# Shaping a nanobody against a DUF4242 protein

A loop phenylalanine, set between a glycine and a proline, marks our site on the DUF4242 domain-containing protein from Luteitalea sp. TBR-22. All structures and binding changes here are computed, not measured.

Target: MDMADASGSLRVHKDEPQTLLSPEEKPDHMPMYMIERDVPGAHTLTAEQQAGISGASCAVLDGMGPQIKWLQSYATENKITCIYEAASEDLIREHGAKGGFPVTRISEIASVLSPALAGK

Starting nanobody: QVQLVESGGGLVQAGGSLRLSCAASGLTSSILYAGWFRQAPGKEREFVAAISLLGVTKYADSVKGRFTISRDNSKNTQYLQMNSLKPEDTAVYYCAASSGFRPLRASDYDYWGQGTQVTVSS

The predicted pose of the binder on its target:
Amino acid sequence: MDMADASGSLRVHKDEPQTLLSPEEKPDHMPMYMIERDVPGAHTLTAEQQAGISGASCAVLDGMGPQIKWLQSYATENKITCIYEAASEDLIREHGAKGGFPVTRISEIASVLSPALAGK
Amino acid sequence: QVQLVESGGGLVQAGGSLRLSCAASGLTSSILYAGWFRQAPGKEREFVAAISLLGVTKYADSVKGRFTISRDNSKNTQYLQMNSLKPEDTAVYYCAASSGFRPLRASDYDYWGQGTQVTVSS
């Protein structure tokens, strides 16, 4: 019963960005998607090129509103694999068309597995 | 800064082919789109083709199926293969490069070549 106010964690004031949003303006839940993009030689993109591509993606997303959200991407030898939340696949295709990003395959992510599921 | 130099223009008979090249030098790692525009006498400069750093292509309707844009990132060079040429393809062709993500308007391109003449005779 003595759950501690003495947790010792640093308390940082956090601004709440949109406390008055109506329910119709944001979905309660958006599906997650894995997007595979065939890009021969993707592993040779320089850090500057990766920053440019990332900036272009963010700029496109800023114009598309809150029903699409980029989470993370991974570049391998000939592929960039991206993880997004989006209200539909059409938004993912629109983002690619606007930004010049190939869309080779879109898969809805049913679940995420991790070591935590084994009790680690 | 980026410098662009076109080559490969010339005179060709209708139905023929030409391949234009555009060599880029300088701070080329910021380029997200490469494109080609053309300008015929008395007309405004018009979009022909573009290719993104990641390989997505776009074409003007008037050239679809006849022209192919490609890019060799290792040589900082882009190409426009022009097949089945028609007299109305006669123009000065300009290569262009952009650090932005909108490929269709001339105002979206930051760097321009000096142009190469293509003349298609009937």

Numbering is sequential along each chain, with no antibody scheme. The binder's CDR2 lays L53, L54 and V56 on a largely nonpolar patch that includes that phenylalanine, target F101. CDR1 meets target E48 and G52, while the binder's own F101, in CDR3, rests on a helix.

Replacements are always in the binder. Each variant is built from and compared with the reference, the best design so far, and its replacements are kept only if it does better.

## 1. Y33I+L54I

Is Y33I+L54I enhancing, neutral or detrimental for affinity?

Prediction: Strongly detrimental. In the reference, binder Y33 hydrogen-bonds to the backbone of target G100, and binder L54 nestles among target V39, I53, I80, F101 and P102. Isoleucine lacks tyrosine's hydroxyl and branches closer to the backbone than leucine. Either could matter, but the variant has no reliable pose to inspect.

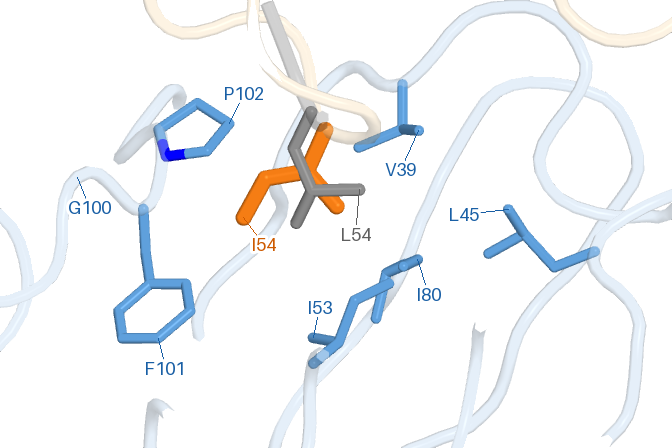
L54I, old side chain gray and new orange, with target residues including V39, I53 and F101 in blue. Dashes in these pictures mark polar contacts in a single prediction; the description keeps to bonds found in a majority of the models.

## 2. L53F+L54F

What happens to binding with L53F+L54F?

Prediction: It gets much weaker. Binder L53 normally lies against target L45, Q49 and I53. With rings replacing both leucines, the nanobody cannot be placed confidently, suggesting that hydrophobicity alone is not enough.

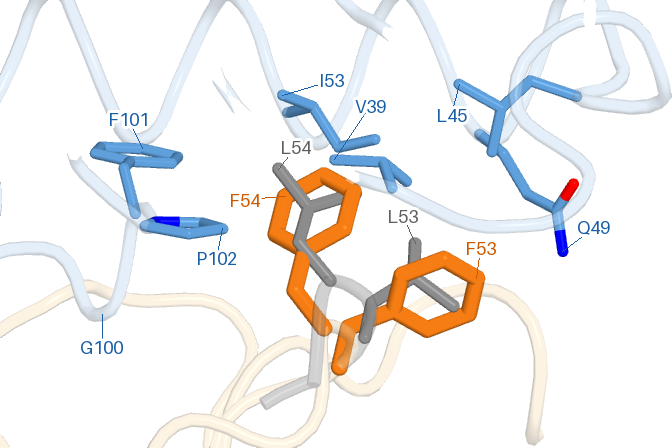
L53F and L54F with target L45, Q49, I53 and F101.

## 3. L54I+V56I

How does L54I+V56I alter recognition of the target?

Prediction: Recognition worsens sharply. Binder V56 ordinarily covers target G100, F101 and P102, sharing that loop with binder L54. Merely moving one branch and adding a carbon leaves no dependable complex, so the fit may be tight.

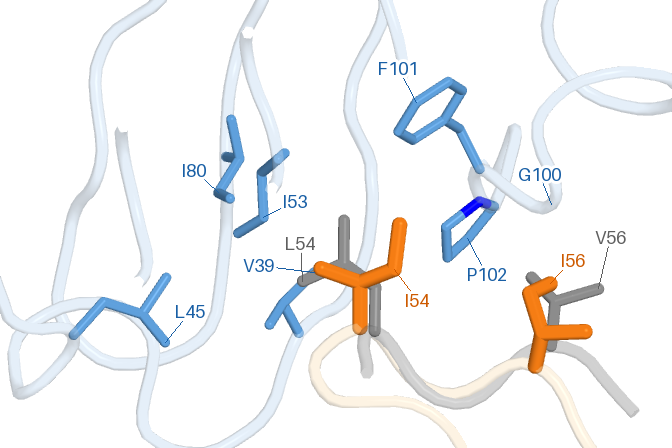
L54I and V56I with target I80, G100, F101 and P102.

## 4. S29F+L54F+V56I

How would you classify the effect of S29F+L54F+V56I on affinity?

Prediction: Strongly detrimental. Phenylalanine removes the hydroxyl through which binder S29 bonds to target E48, while the CDR2 replacements add bulk facing the target loop. Without a trustworthy pose, we cannot say which matters most.

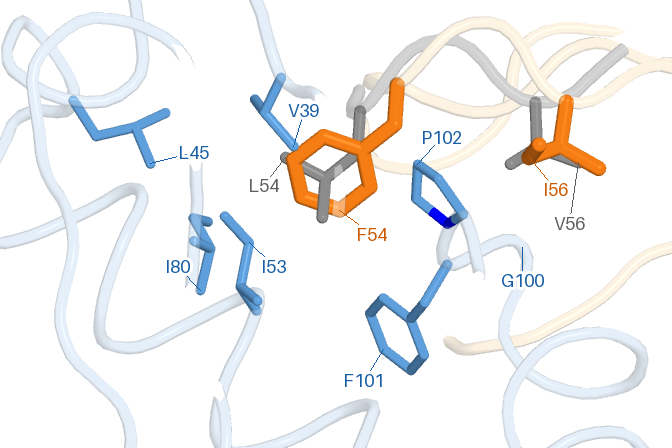
L54F and V56I with target V39, I53, F101 and P102.

## 5. S29A+V56I

What happens to binding if we choose S29A+V56I?

Prediction: It weakens greatly. Alanine cannot keep serine's hydrogen bond to target E48, and isoleucine may crowd target G100 through P102. Both explanations are tentative, since the binder's placement is uncertain.

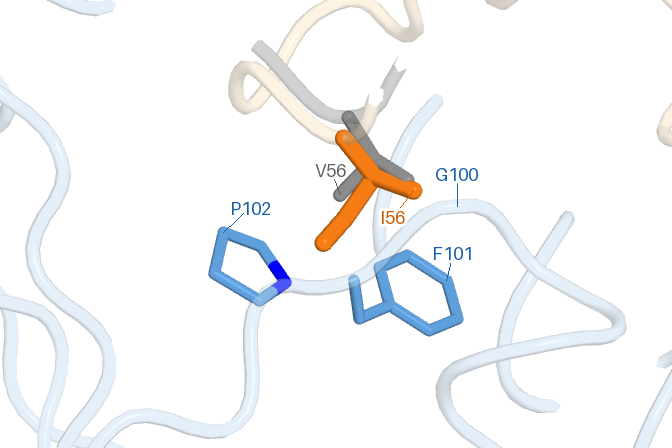
V56I with target G100, F101 and P102.

## 6. S29D+Y33H+F101Y

How does S29D+Y33H+F101Y change recognition?

Prediction: Recognition improves, and this becomes the reference. Binder D29 hydrogen-bonds to target T46 instead of E48 and lies against T46, E48 and Q49, despite the like charge on E48. Binder H33 gives up tyrosine's bond to target G100 and only grazes G99.

Binder Y101 keeps its ring on target A56, A59 and V60, while binder L53 loses touch with target I53. The new CDR1 contacts may outweigh the losses, but no single replacement can take the credit.

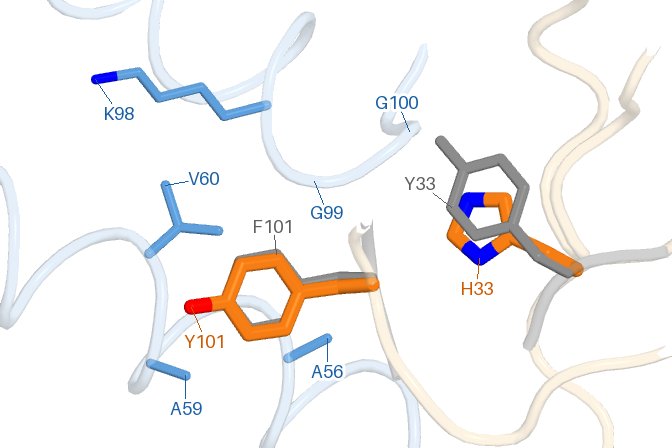
F101Y and Y33H with target A56, A59, V60, G99 and G100.

## 7. S30A+L32I

Is S30A+L32I enhancing, neutral or detrimental?

Prediction: Detrimental. Binder position 30 still brushes target E48, position 32 still meets target G52, and binder K58 even gains a hydrogen bond to the backbone of target A97. These contacts do not explain the decline.

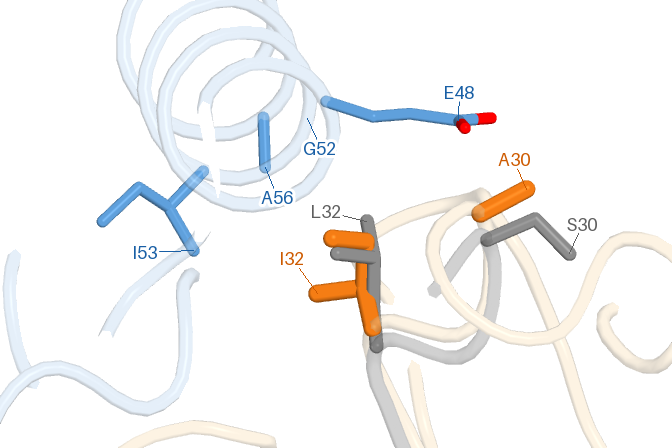
L32I and S30A with target E48, G52, I53 and A56.

## 8. P103Y+A106P

What does P103Y+A106P do to binding?

Prediction: It improves, and both replacements join the reference. Binder P103 has no lasting contact, whereas Y103 reaches the backbone of target A97 with a hydrogen bond. Position 106 has no steady partner before or after, though proline might stiffen CDR3. Either change could contribute.

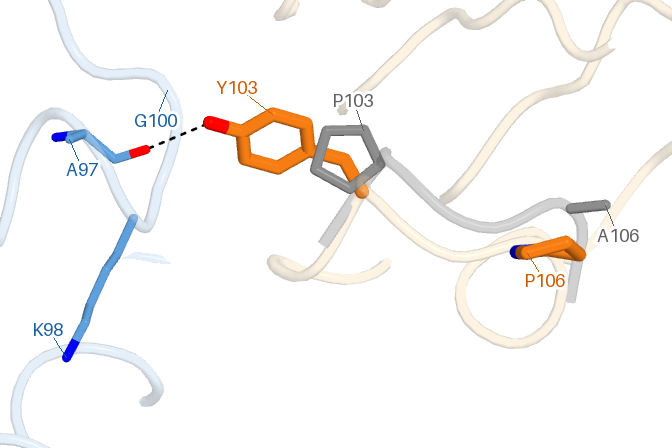
P103Y and A106P with target A97, K98 and G100.

## 9. S52F+L53H+L54I

How does recognition respond to S52F+L53H+L54I?

Prediction: It worsens severely. Binder S52 sits against target G100 and hydrogen-bonds to its backbone, a bond phenylalanine's side chain cannot make. Histidine also brings polarity toward target L45 and I53, and position 54 changes shape. No credible pose emerges to separate these possible causes.

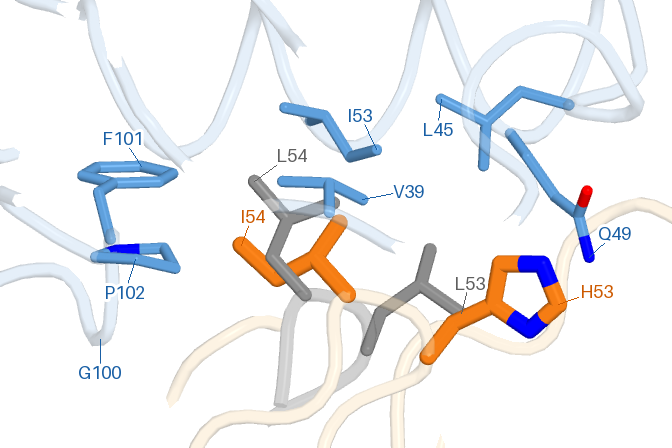
L54I and L53H with target L45, Q49, I53 and F101.

## 10. L53E+L54Y+V56L

How should we classify L53E+L54Y+V56L for affinity?

Prediction: Highly detrimental. The aliphatic side chains covering target V39, L45, I53 and P102 give way to a charge, a hydroxyl-bearing ring and a longer branch. The complex is no longer reliably modelled, plausibly because burying charge and extra bulk is costly.

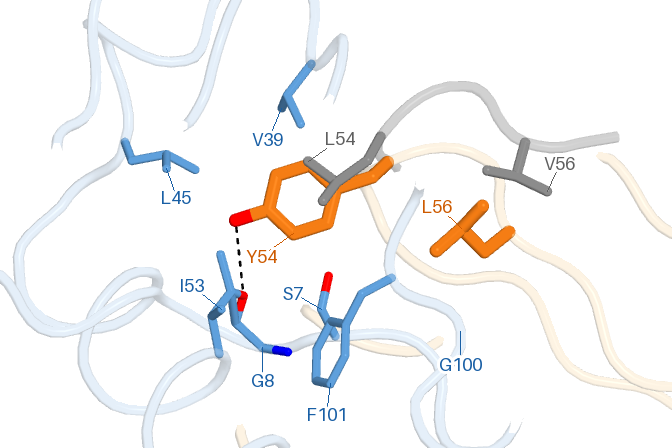
L54Y and V56L with target V39, L45, I53 and F101.

## 11. L32T+Y101V

What happens to binding with L32T+Y101V?

Prediction: It gets far weaker. Binder T32 still touches target G52, but binder V101 keeps only target A56, losing A59 and V60. Valine seems too short to span the helix face, although threonine's polarity may also cost something.

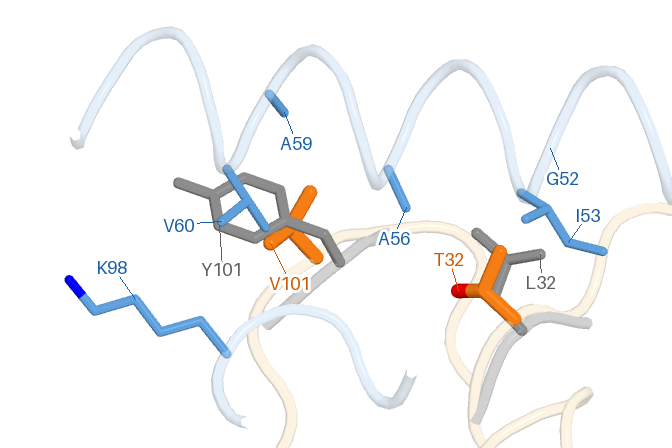
Y101V and L32T with target G52, A56, A59 and V60.

## 12. L32S+V56Q+Y103E

How does L32S+V56Q+Y103E alter recognition?

Prediction: Recognition is much poorer. Binder S32 loses target G52, binder E103 loses the bond to target A97, and binder D29 no longer bonds to target T46 or rests on Q49. Binder Q56 and K58 gain hydrogen bonds to the target backbone at F101 and A97 respectively, but these apparently cannot compensate.

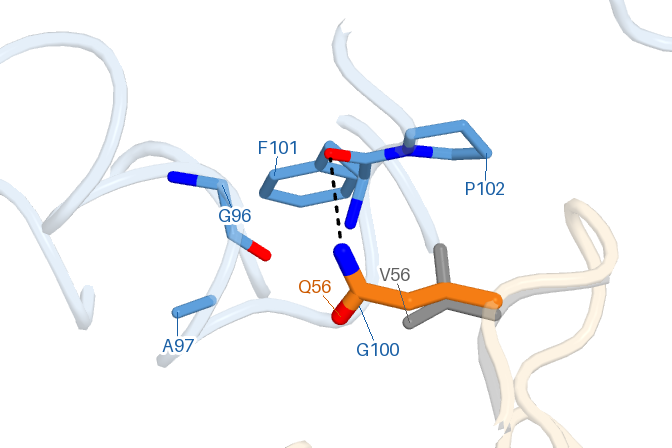
V56Q with target G100, F101 and P102.

## 13. H33F+Y103P

Does H33F+Y103P enhance affinity, leave it alone or reduce it?

Prediction: It reduces it. Binder F33 settles on target G99 and G100, which histidine only skims, but proline at 103 forfeits the hydrogen bond to target A97. That bond may be worth more than the added packing.

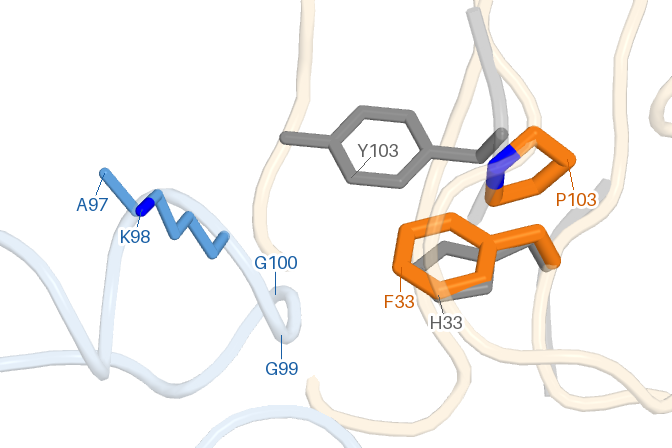
H33F and Y103P with target A97, K98, G99 and G100.

## 14. D29K+S30K+Y103L

What becomes of binding with D29K+S30K+Y103L?

Prediction: It weakens. Lysines might seem suited to target E48, yet binder K30 touches it without forming a salt bridge. Binder K29 stays against target T46 but loses the hydrogen bond, and binder L103 loses the one to target A97. These missing bonds may explain the drop.

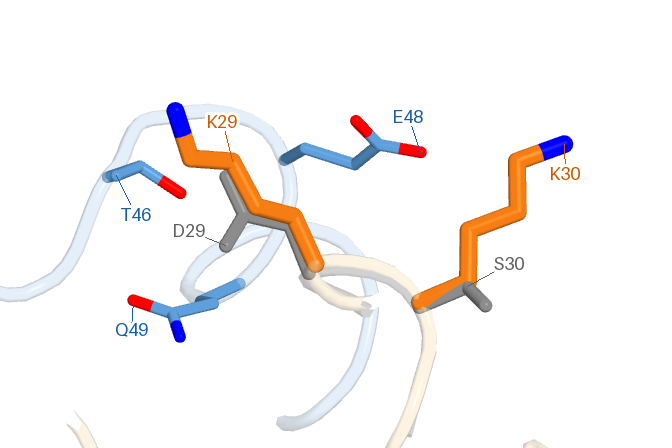
D29K and S30K with target T46, E48 and Q49.

## 15. L53T+L54I

How does L53T+L54I affect recognition?

Prediction: It deteriorates greatly. Threonine offers less reach and less nonpolar surface toward target L45 and I53, while isoleucine reshapes the side chain facing target V39 and I80. No convincing pose results. L54I is a recurring suspect, but has not appeared alone.

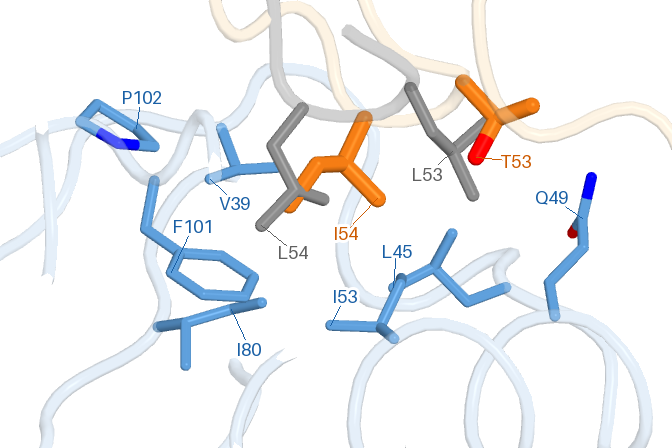
L54I and L53T with target V39, L45, I53 and I80.

## 16. D29F+H33A+Y101F

Is D29F+H33A+Y101F enhancing, neutral or detrimental?

Prediction: Strongly detrimental. Binder F29 touches target T46 and Q49 without a hydrogen bond, and binder A33 has no steady partner. The binder's ring at 101 keeps target A56 but trades A59 and V60 for target I53 and F101. Binder Y103 also loses its bond to target A97, suggesting a wider shift.

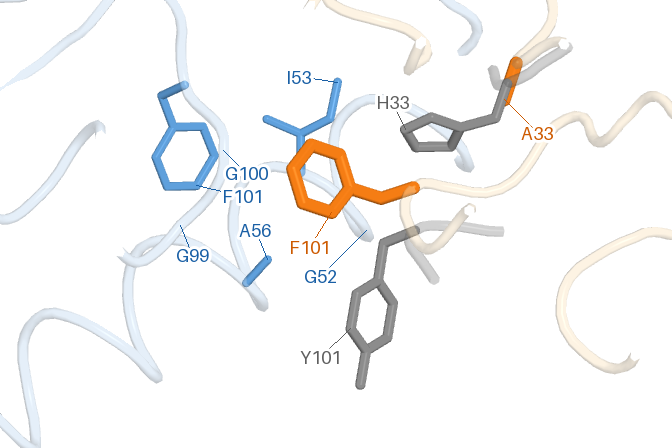
Y101F and H33A, with the old binder laid onto the new pose, beside target I53, A56, G100 and F101.

## 17. D29L+L32S

What happens to binding if we take D29L+L32S?

Prediction: It falls steeply. Both positions disengage, leaving target T46, E48, Q49 and G52. Binder S30 and I31 pick up target Q49 as binder L53 releases it. Binder L54 loses target I80, and binder Y103 swaps its bond to target A97 for contact with G100. CDR1 may therefore help position the other loops.

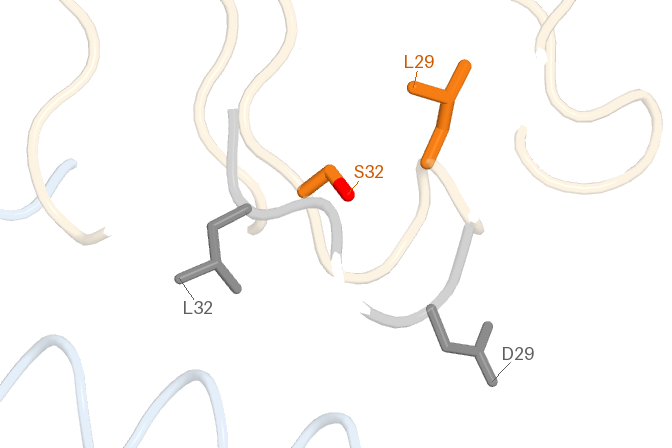
D29L and L32S, with the old binder laid onto the new pose and no target residue near enough to draw.

## 18. D29K+L53R+Y103H

How does D29K+L53R+Y103H change recognition?

Prediction: Recognition worsens greatly. Binder R53 keeps target I53 but loses L45 and Q49, perhaps because its charge suits this patch poorly. Binder K29 abandons target T46 and its neighbours, while binder H103 merely grazes target A97 and K98, without tyrosine's hydrogen bond.

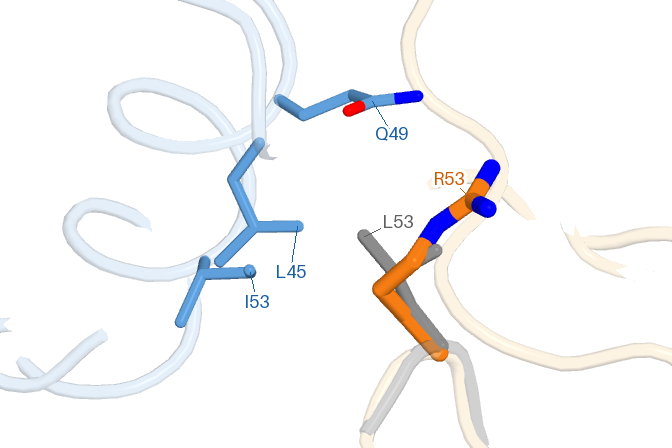
L53R with target L45, Q49 and I53.

## What does this target want?

The best design is variant 8, carrying S29D+Y33H+F101Y+P103Y+A106P. It has a confidently modelled interface and is predicted to bind far better than the start.

Final nanobody: QVQLVESGGGLVQAGGSLRLSCAASGLTDSILHAGWFRQAPGKEREFVAAISLLGVTKYADSVKGRFTISRDNSKNTQYLQMNSLKPEDTAVYYCAASSGYRYLRPSDYDYWGQGTQVTVSS

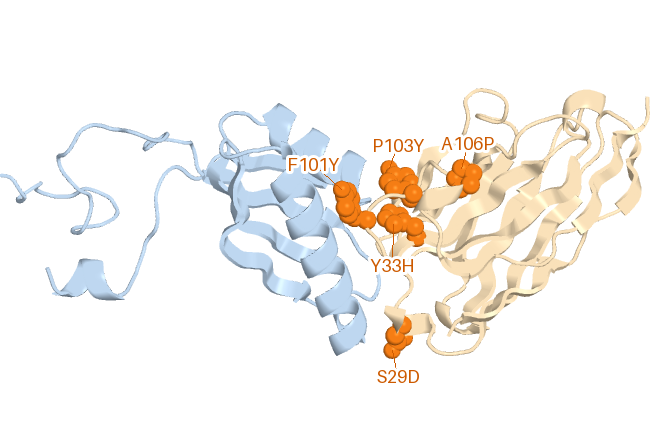
The final complex, target pale blue and binder pale orange, with side chains that differ from the start as orange spheres.

The predictions favor an aliphatic core of binder L53, L54 and V56 over target V39, L45, I53, I80 and the F101 loop, with the small binder S52 bonding to the backbone of target G100. In CDR3 they favor tyrosine at 101, spanning target A56, A59 and V60, and at 103, reaching the backbone of target A97. In CDR1 they favor aspartate at 29, bonding to target T46, and leucine at 32 against target G52, whose lack of a side chain leaves room on the helix.

Because the replacements come in groups, these preferences remain inferences. With that caution, the predictions argue against extra bulk, charge or altered branching in CDR2, shorter side chains at binder positions 32 and 101, and giving up the hydrogen bonds from binder positions 29 and 103.